Minibinder mutations at a strand-centred site on methylenetetrahydrofolate reductase

A site built around a β-strand poses a double chemical problem: its backbone needs hydrogen-bond partners, while the surrounding side chains mix nonpolar, aromatic and charged groups. Here the site belongs to methylenetetrahydrofolate reductase from Bifidobacteriaceae, and the binder is a 64-residue miniprotein. However plausible they seem, all structures and binding effects below are computed, not measured.

Target sequence (possibly a single domain): IKVDAGATHLISQLFYDNEDFYRFLDKARAAGITVPIEAGIMPVRGAKSVRRMAERNASRIPDRLNTLLNKWGDDIQSLRAAGILYASEQIADLVAHDVDGVHLYSMNHPATTRRIWRNAEPLFRGTQG

Starting binder: QPEEELTVERTGENEYIATDKKGNKYHLDALPNTVLHMYDKKHNASISLEVDKNGEALRATLRR

This is the structural model for those sequences.
């Protein structure tokens, strides 16, 4: 997380388990942080890249994501589809928990992020009803 | 749902501020050669920002 003098928002570090984000959010609010805290989401694209990124960032890979990586890690097309669903569900859960915002990072895969965002956008308007 | 074009100012290496017609500002983190998608609950805004390989903002749009 990054907090500057006069900061108007914060963006989370990478996480694959939304519960890690909610724990971080609870700690931040208890520490007196009141600016918006947004969730940064990166699509799952490959088993090796996810494991390497998680290791570098000390991010936990939850069992349900490991199951997808183990099942389809050698099947690029299936893993792409599973990854789109996984990120879409992460965003749906975040919106259902009234997250301040979401940054969905492309990482050179704009077609994948476009599909994820198309899945999630209807939920943004639903929070107003 | 109509799209609104945003004005965008680059404020750092990977940092941008987009402004809508009402003057609301949105802080965006984006890498070069990418499309960022961002949801902002406060303004009920879905924003897309296109950035070229040099980090220059090509286009930013907003839907509510």
């Amino acid at each position: 997380i990054k907090v500057d003098a006069g900061a108007t928002h914060l963006i989370s570090q990478l996480f694959y388990d939304n519960e890690d984000f909610y724990r971080f959010l609870d700690k931040a609010r208890a520490a007196g942080i009141t600016v918006p805290i947004e969730a940064g989401i990166m699509p799952v694209r490959g088993a090796k890249s996810v494991r390497r990124m998680a290791e570098r960032n000390a991010s936990r890979i939850p069992d349900r994501l490991n199951t997808l990586l183990n099942k389809w890690g050698d099947d690029i097309q299936s893993l792409r589809a599973a990854g789109i669903l996984y990120a879409s569900e992460q965003i749906a859960d975040l919106v259902a928990h009234d997250v301040d915002g979401v940054h969905l990072y492309s990482m050179n895969h704009p077609a994948t992020t476009r599909r994820i965002w198309r899945n999630a956008e209807p939920l943004f308007r639903g929070t107003q009803g | 749902q109509p799209e609104e074009e945003l004005t965008v100012e680059r404020t750092g290496e990977n940092e941008y501020i987009a402004t809508d017609k009402k003057g609301n500002k949105y802080h965006l983190d984006a890498l070069p050669n990418t499309v960022l998608h961002m949801y902002d609950k406060k303004h009920n805004a879905s924003i897309s920002l296109e950035v070229d390989k040099n980090g220059e903002a090509l286009r930013a749009t907003l839907r509510r």

The binder's fourth strand pairs with the target strand running from G101 to Y105, with a target helix bearing T113, W117 and E121 alongside. Every mutation is in the binder. Each candidate is built from and compared with the current lead, initially the starting design.

Candidate 1. Swap in L36→F and the predicted result is a far weaker binder. The leucine, on the pairing strand, rests against target H103 and Y105. Phenylalanine keeps only H103, and binder Y39 loses contact with target G101. A large, rigid ring probably fits this space poorly.

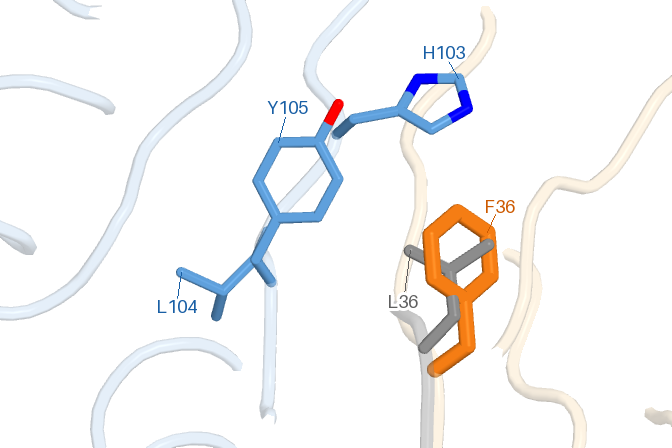
L36→F beside target H103, L104 and Y105, with the old side chain in gray, the new one in orange and the target's residues in blue. In every panel, a dashed line is a polar contact in that particular model; some don't hold up in repeat predictions, and the text doesn't count them.

Candidate 2. Predicted binding after L28→I is much weaker. This third-strand leucine only grazes target H103, and isoleucine makes no steady contact. Binder N33 gains a hydrogen bond to target N108, but binder Y39 loses target G101 and V102, and binder S46 loses its bond to target W117. These distant changes suggest that L28 supports the binder's own shape.

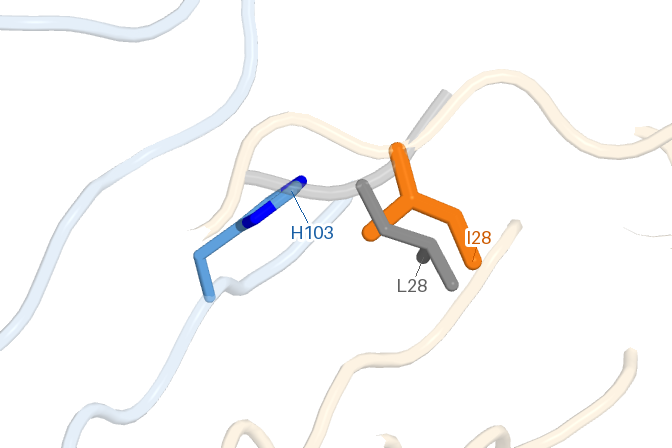
L28→I near target H103.

Candidate 3. The modelled complex with the H37→F variant is tighter than that of the current lead. Both residues pair through their backbone with target L104 and lie against target T113 and W117. Phenylalanine trades packing with L104 for contact with target R114, and binder T34 gains a hydrogen bond to the target M107 backbone. A nonpolar ring probably suits this helix face better than a polar imidazole. F37 is carried forward.

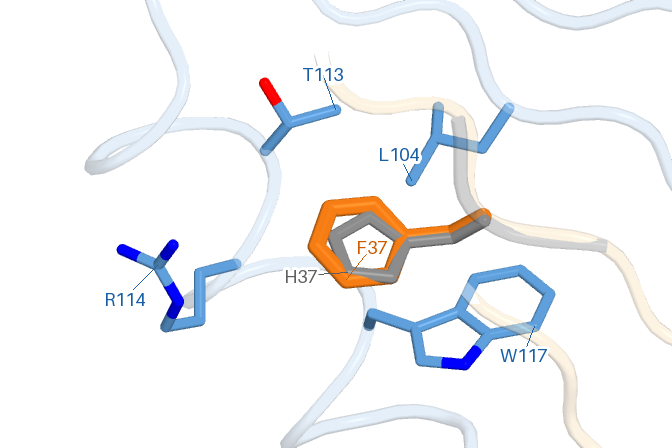
H37→F among target L104, T113, R114 and W117.

Candidate 4. The variant with L28→I and M38→Q, modelled on the target, is seemingly a far weaker binder. On the pairing strand, glutamine replaces methionine's packing against target H103 with a hydrogen bond, and reaches target E38. Binder Y39 again loses target G101 and V102, as with I28 alone. The isoleucine could therefore explain the decline, leaving the glutamine's effect unknown.

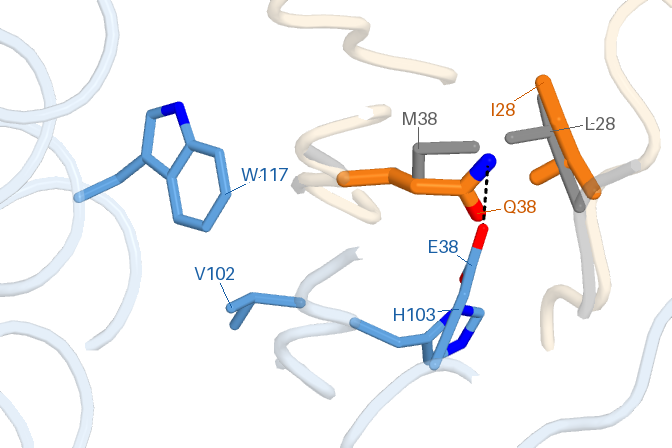
M38→Q and L28→I with target E38, V102, H103 and W117.

Candidate 5. L36→I with S46→D is predicted to be a setback. Isoleucine retains leucine's contacts with target H103 and Y105. On the fifth strand, serine hydrogen-bonds to target W117 and E121, whereas aspartate keeps only the W117 bond and brings a negative charge close to E121. Repulsion is a plausible cause, but the mutations are not separated, and binder T34 also loses its bonds to target S106 and M107.

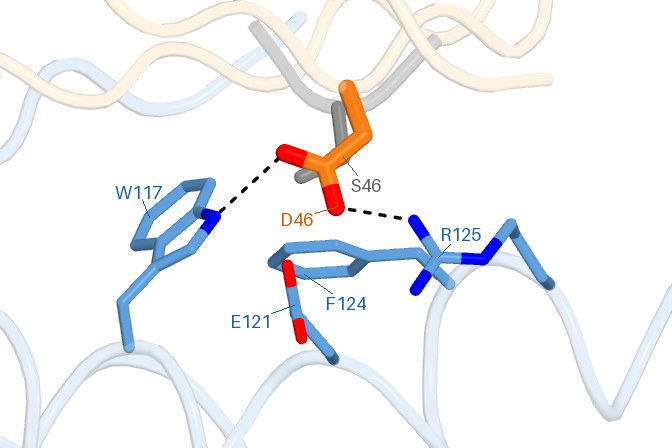
S46→D near target W117, E121, F124 and R125.

Candidate 6. Swap in L28→M and K41→E and the binder is expected to end up far weaker. The model cannot place it reliably, so the new contacts are unknown. The original loop lysine lies against target D98 and D100 and hydrogen-bonds to their backbones. Glutamate would plausibly be repelled there, although replacing L28 may also contribute.

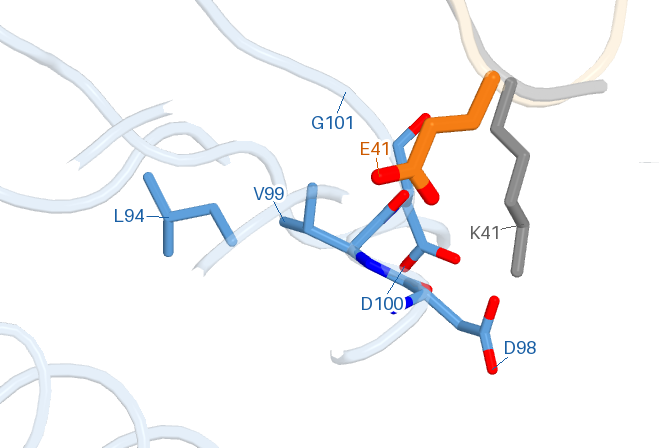
K41→E, laid onto the earlier design's pose, near target D98, V99 and D100.

Candidate 7. Computed binding after L36→S, Y39→L and R63→I is much weaker, and the binder shifts on the target. Tyrosine, on the pairing strand, nestles among target V95, G101, V102, W117 and F124; leucine makes only a backbone bond to target D100. S36 hydrogen-bonds to target H103 but gives up Y105, and I63, on the last strand, forfeits the salt bridge to target E121. With several anchors removed together, no single mutation can be blamed.

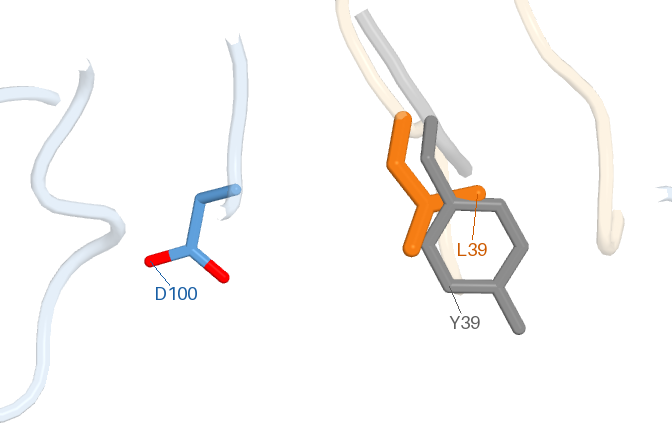
Y39→L near target D100, with the old binder laid onto the new pose.

Candidate 8. The complex with the variant carrying D29→F and F37→H is predicted to be far less tight, and its arrangement is uncertain. The third-strand aspartate touches target I11 and hydrogen-bonds to target Y105, a bond that phenylalanine's side chain cannot make. H37 undoes the earlier gain, but the starting design docks with that histidine, which suggests that F29 also plays a part.

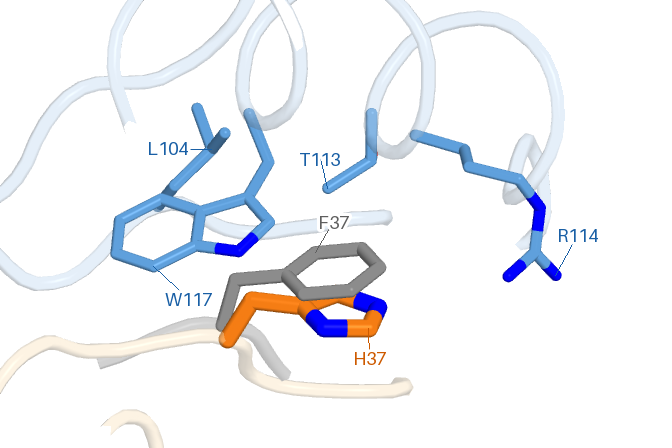
F37→H with target L104, T113, R114 and W117.

Candidate 9. The L28→Q variant appears in the model to be a weaker binder. Like leucine, glutamine merely brushes target H103, and binder K41 even adds contact with target V99. The contacts do not explain the loss, although it again fits a structural role for leucine.

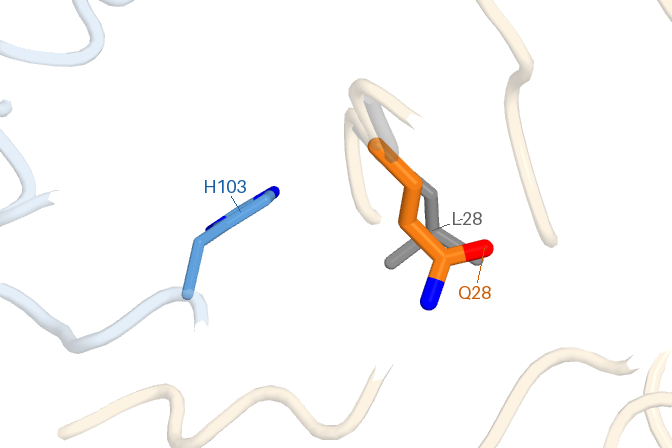
L28→Q near target H103.

Candidate 10. D29→Y, M38→P and Y39→F together are a large predicted setback, and no dependable binding arrangement emerges. Proline lacks a backbone NH and tends to distort strands, a likely problem in the middle of the pairing segment. F39 lacks the hydroxyl available to bond with target T127, and Y29 replaces the aspartate bonded to target Y105. Their separate effects are unresolved.

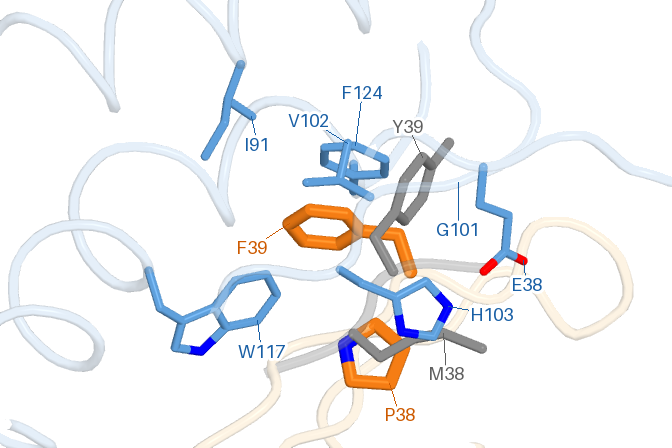
Y39→F and M38→P near target G101, V102, H103, W117 and F124.

Candidate 11. Swap in D29→Y alone and the modelled binder ends up weaker. Tyrosine keeps the contact with target I11 and the backbone hydrogen bond to target H103, but lies against target Y105 instead of hydrogen-bonding to it. That exchange may be unfavorable in this setting, despite a new salt bridge between binder K41 and target D100.

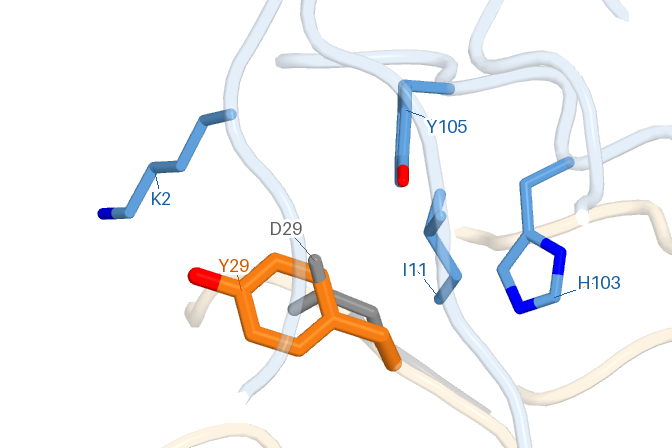
D29→Y with target K2, I11, H103 and Y105.

Candidate 12. Predicted binding after N33→T is about the same. At the start of the pairing strand, asparagine skims target N108, and threonine skims both M107 and N108. Binder V35 gains a backbone bond with target S106 while binder T34 loses its bond to target M107, changes that may cancel. N33 stays.

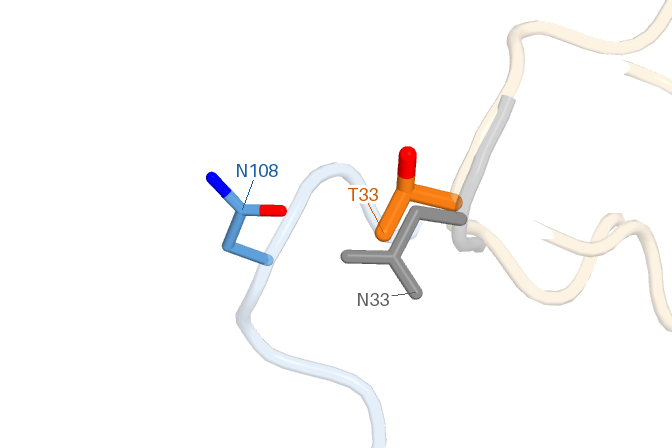
N33→T near target N108.

Candidate 13. The complex with the variant carrying L31→E, K41→H and R64→W is computed to be less tight. Glutamate largely gives up the loop leucine's contact with nonpolar target M107. Histidine stays against target D98 and D100 but loses the bond to the D98 backbone, and the terminal tryptophan hardly reaches target R125. Either loop mutation could account for the decline.

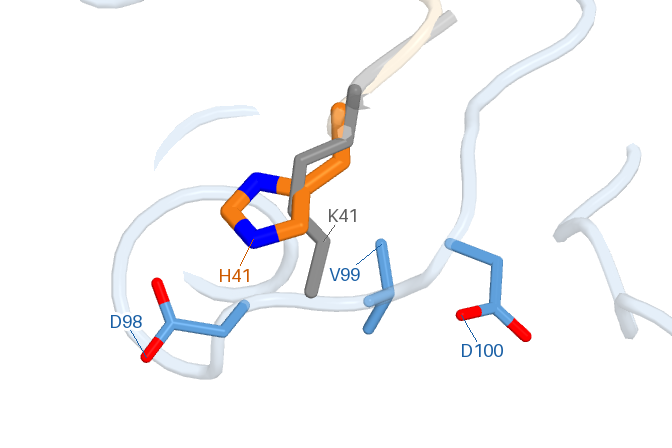
K41→H beside target D98, V99 and D100.

Candidate 14. The variant with D29→Y, T34→E and M38→S, modelled on the target, is seemingly a stronger binder. Y29 now lies against target H9, I11 and H103, and its backbone bonds to H103 and Y105. E34 exchanges threonine's bonds to target S106 and M107 for a bond to the S106 backbone and packing against Y105. S38 replaces methionine's packing with hydrogen bonds to target H103 and the V102 backbone. Since Y29 alone is unfavorable, the gain appears to need one or both accompanying mutations. All three are carried forward.

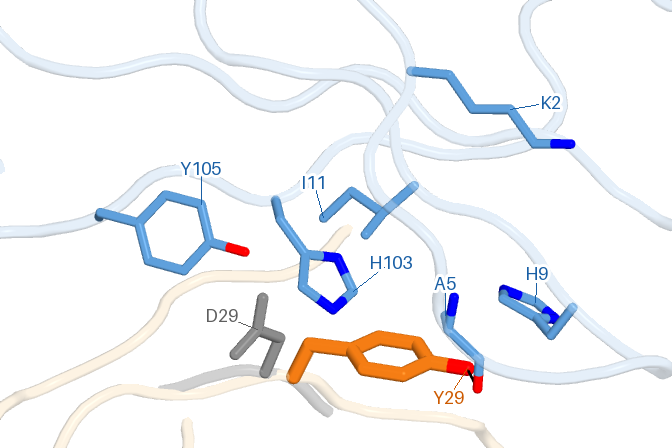
D29→Y among target H9, I11, H103 and Y105.

Candidate 15. D40→H is likely a wash, according to the prediction. Aspartate, at the end of the pairing strand, has only marginal contact with target D100, and histidine is similarly loose against target E38, D100 and H103. Binder S38 loses its hydrogen bonds while binder L31 gains contact with target Y105. D40 stays.

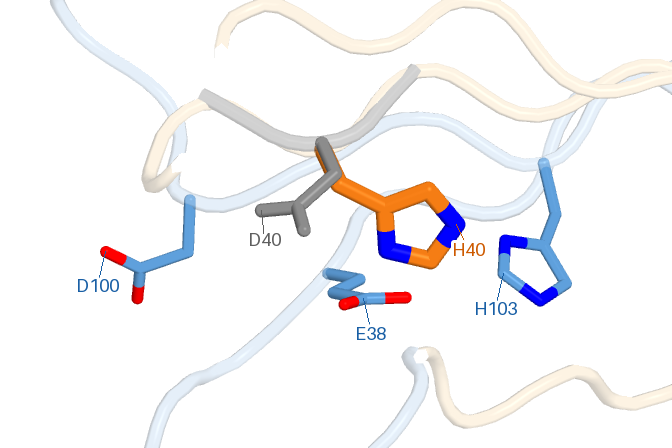
D40→H near target E38, D100 and H103.

Candidate 16. Swap in E34→D and N44→Q and the binder is predicted to end up stronger. Glutamate bonds to the target S106 backbone, while the shorter aspartate bonds along the loop backbone at S106, M107 and N108. On the fifth strand, glutamine turns asparagine's glancing contacts into hydrogen bonds with target Q128 and the R125 backbone. Both side-chain lengths plausibly suit their partners better, but neither mutation is tested alone. Both are kept.

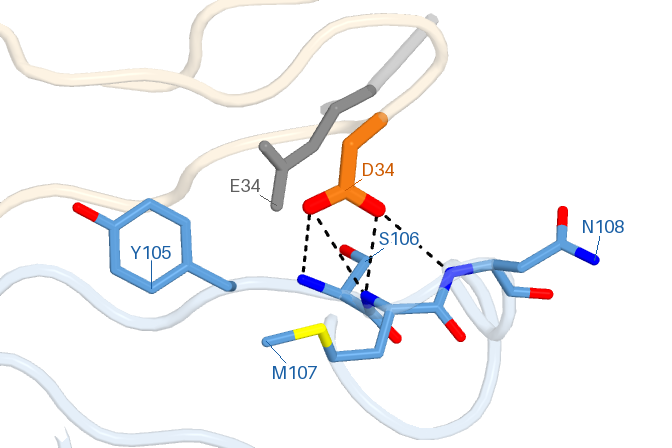
E34→D beside target Y105, S106, M107 and N108.

Candidate 16 is the best design overall, with a confidently modelled interface and far better predicted binding than the start. Its net mutations are D29→Y, T34→D, H37→F, M38→S and N44→Q.

Final binder: QPEEELTVERTGENEYIATDKKGNKYHLYALPNDVLFSYDKKHQASISLEVDKNGEALRATLRR

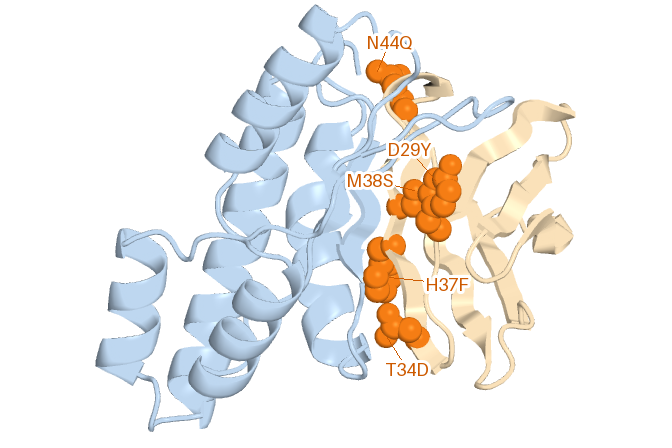
The final complex, with the target in pale blue, the binder in pale orange and the side chains that differ from the start as orange spheres.

For this target, the predictions favor an unbroken binder strand whose positions 35, 37 and 39 pair with the backbone of target S106, L104 and V102. Its side chains supply the nonpolar core: leucine at 36 against target H103 and Y105, phenylalanine at 37 against the helix at T113, R114 and W117, and tyrosine at 39 among V95, W117 and F124. Of the mutations retained, only H37→F shows a predicted gain in isolation.

Around this core, the favored designs match polar groups to their surroundings. Binder D34 meets the backbone of the target's S106–N108 loop, S38 meets H103, K41 faces acidic D98 and D100, Q44 reaches R125 and Q128, and S46 and R63 engage E121. Binder L31 covers target M107, while Y29 is favored only in the company of the mutations at 34 and 38. Positions 33 and 40 tolerate the substitutions tried.

The predictions argue against replacing L28, despite its scant target contact, and against phenylalanine at 36. On the less certain evidence of combined mutations, they also disfavor acidic residues at 31, 41 and 46, proline in the pairing strand, and loss of the aromatic ring at 39.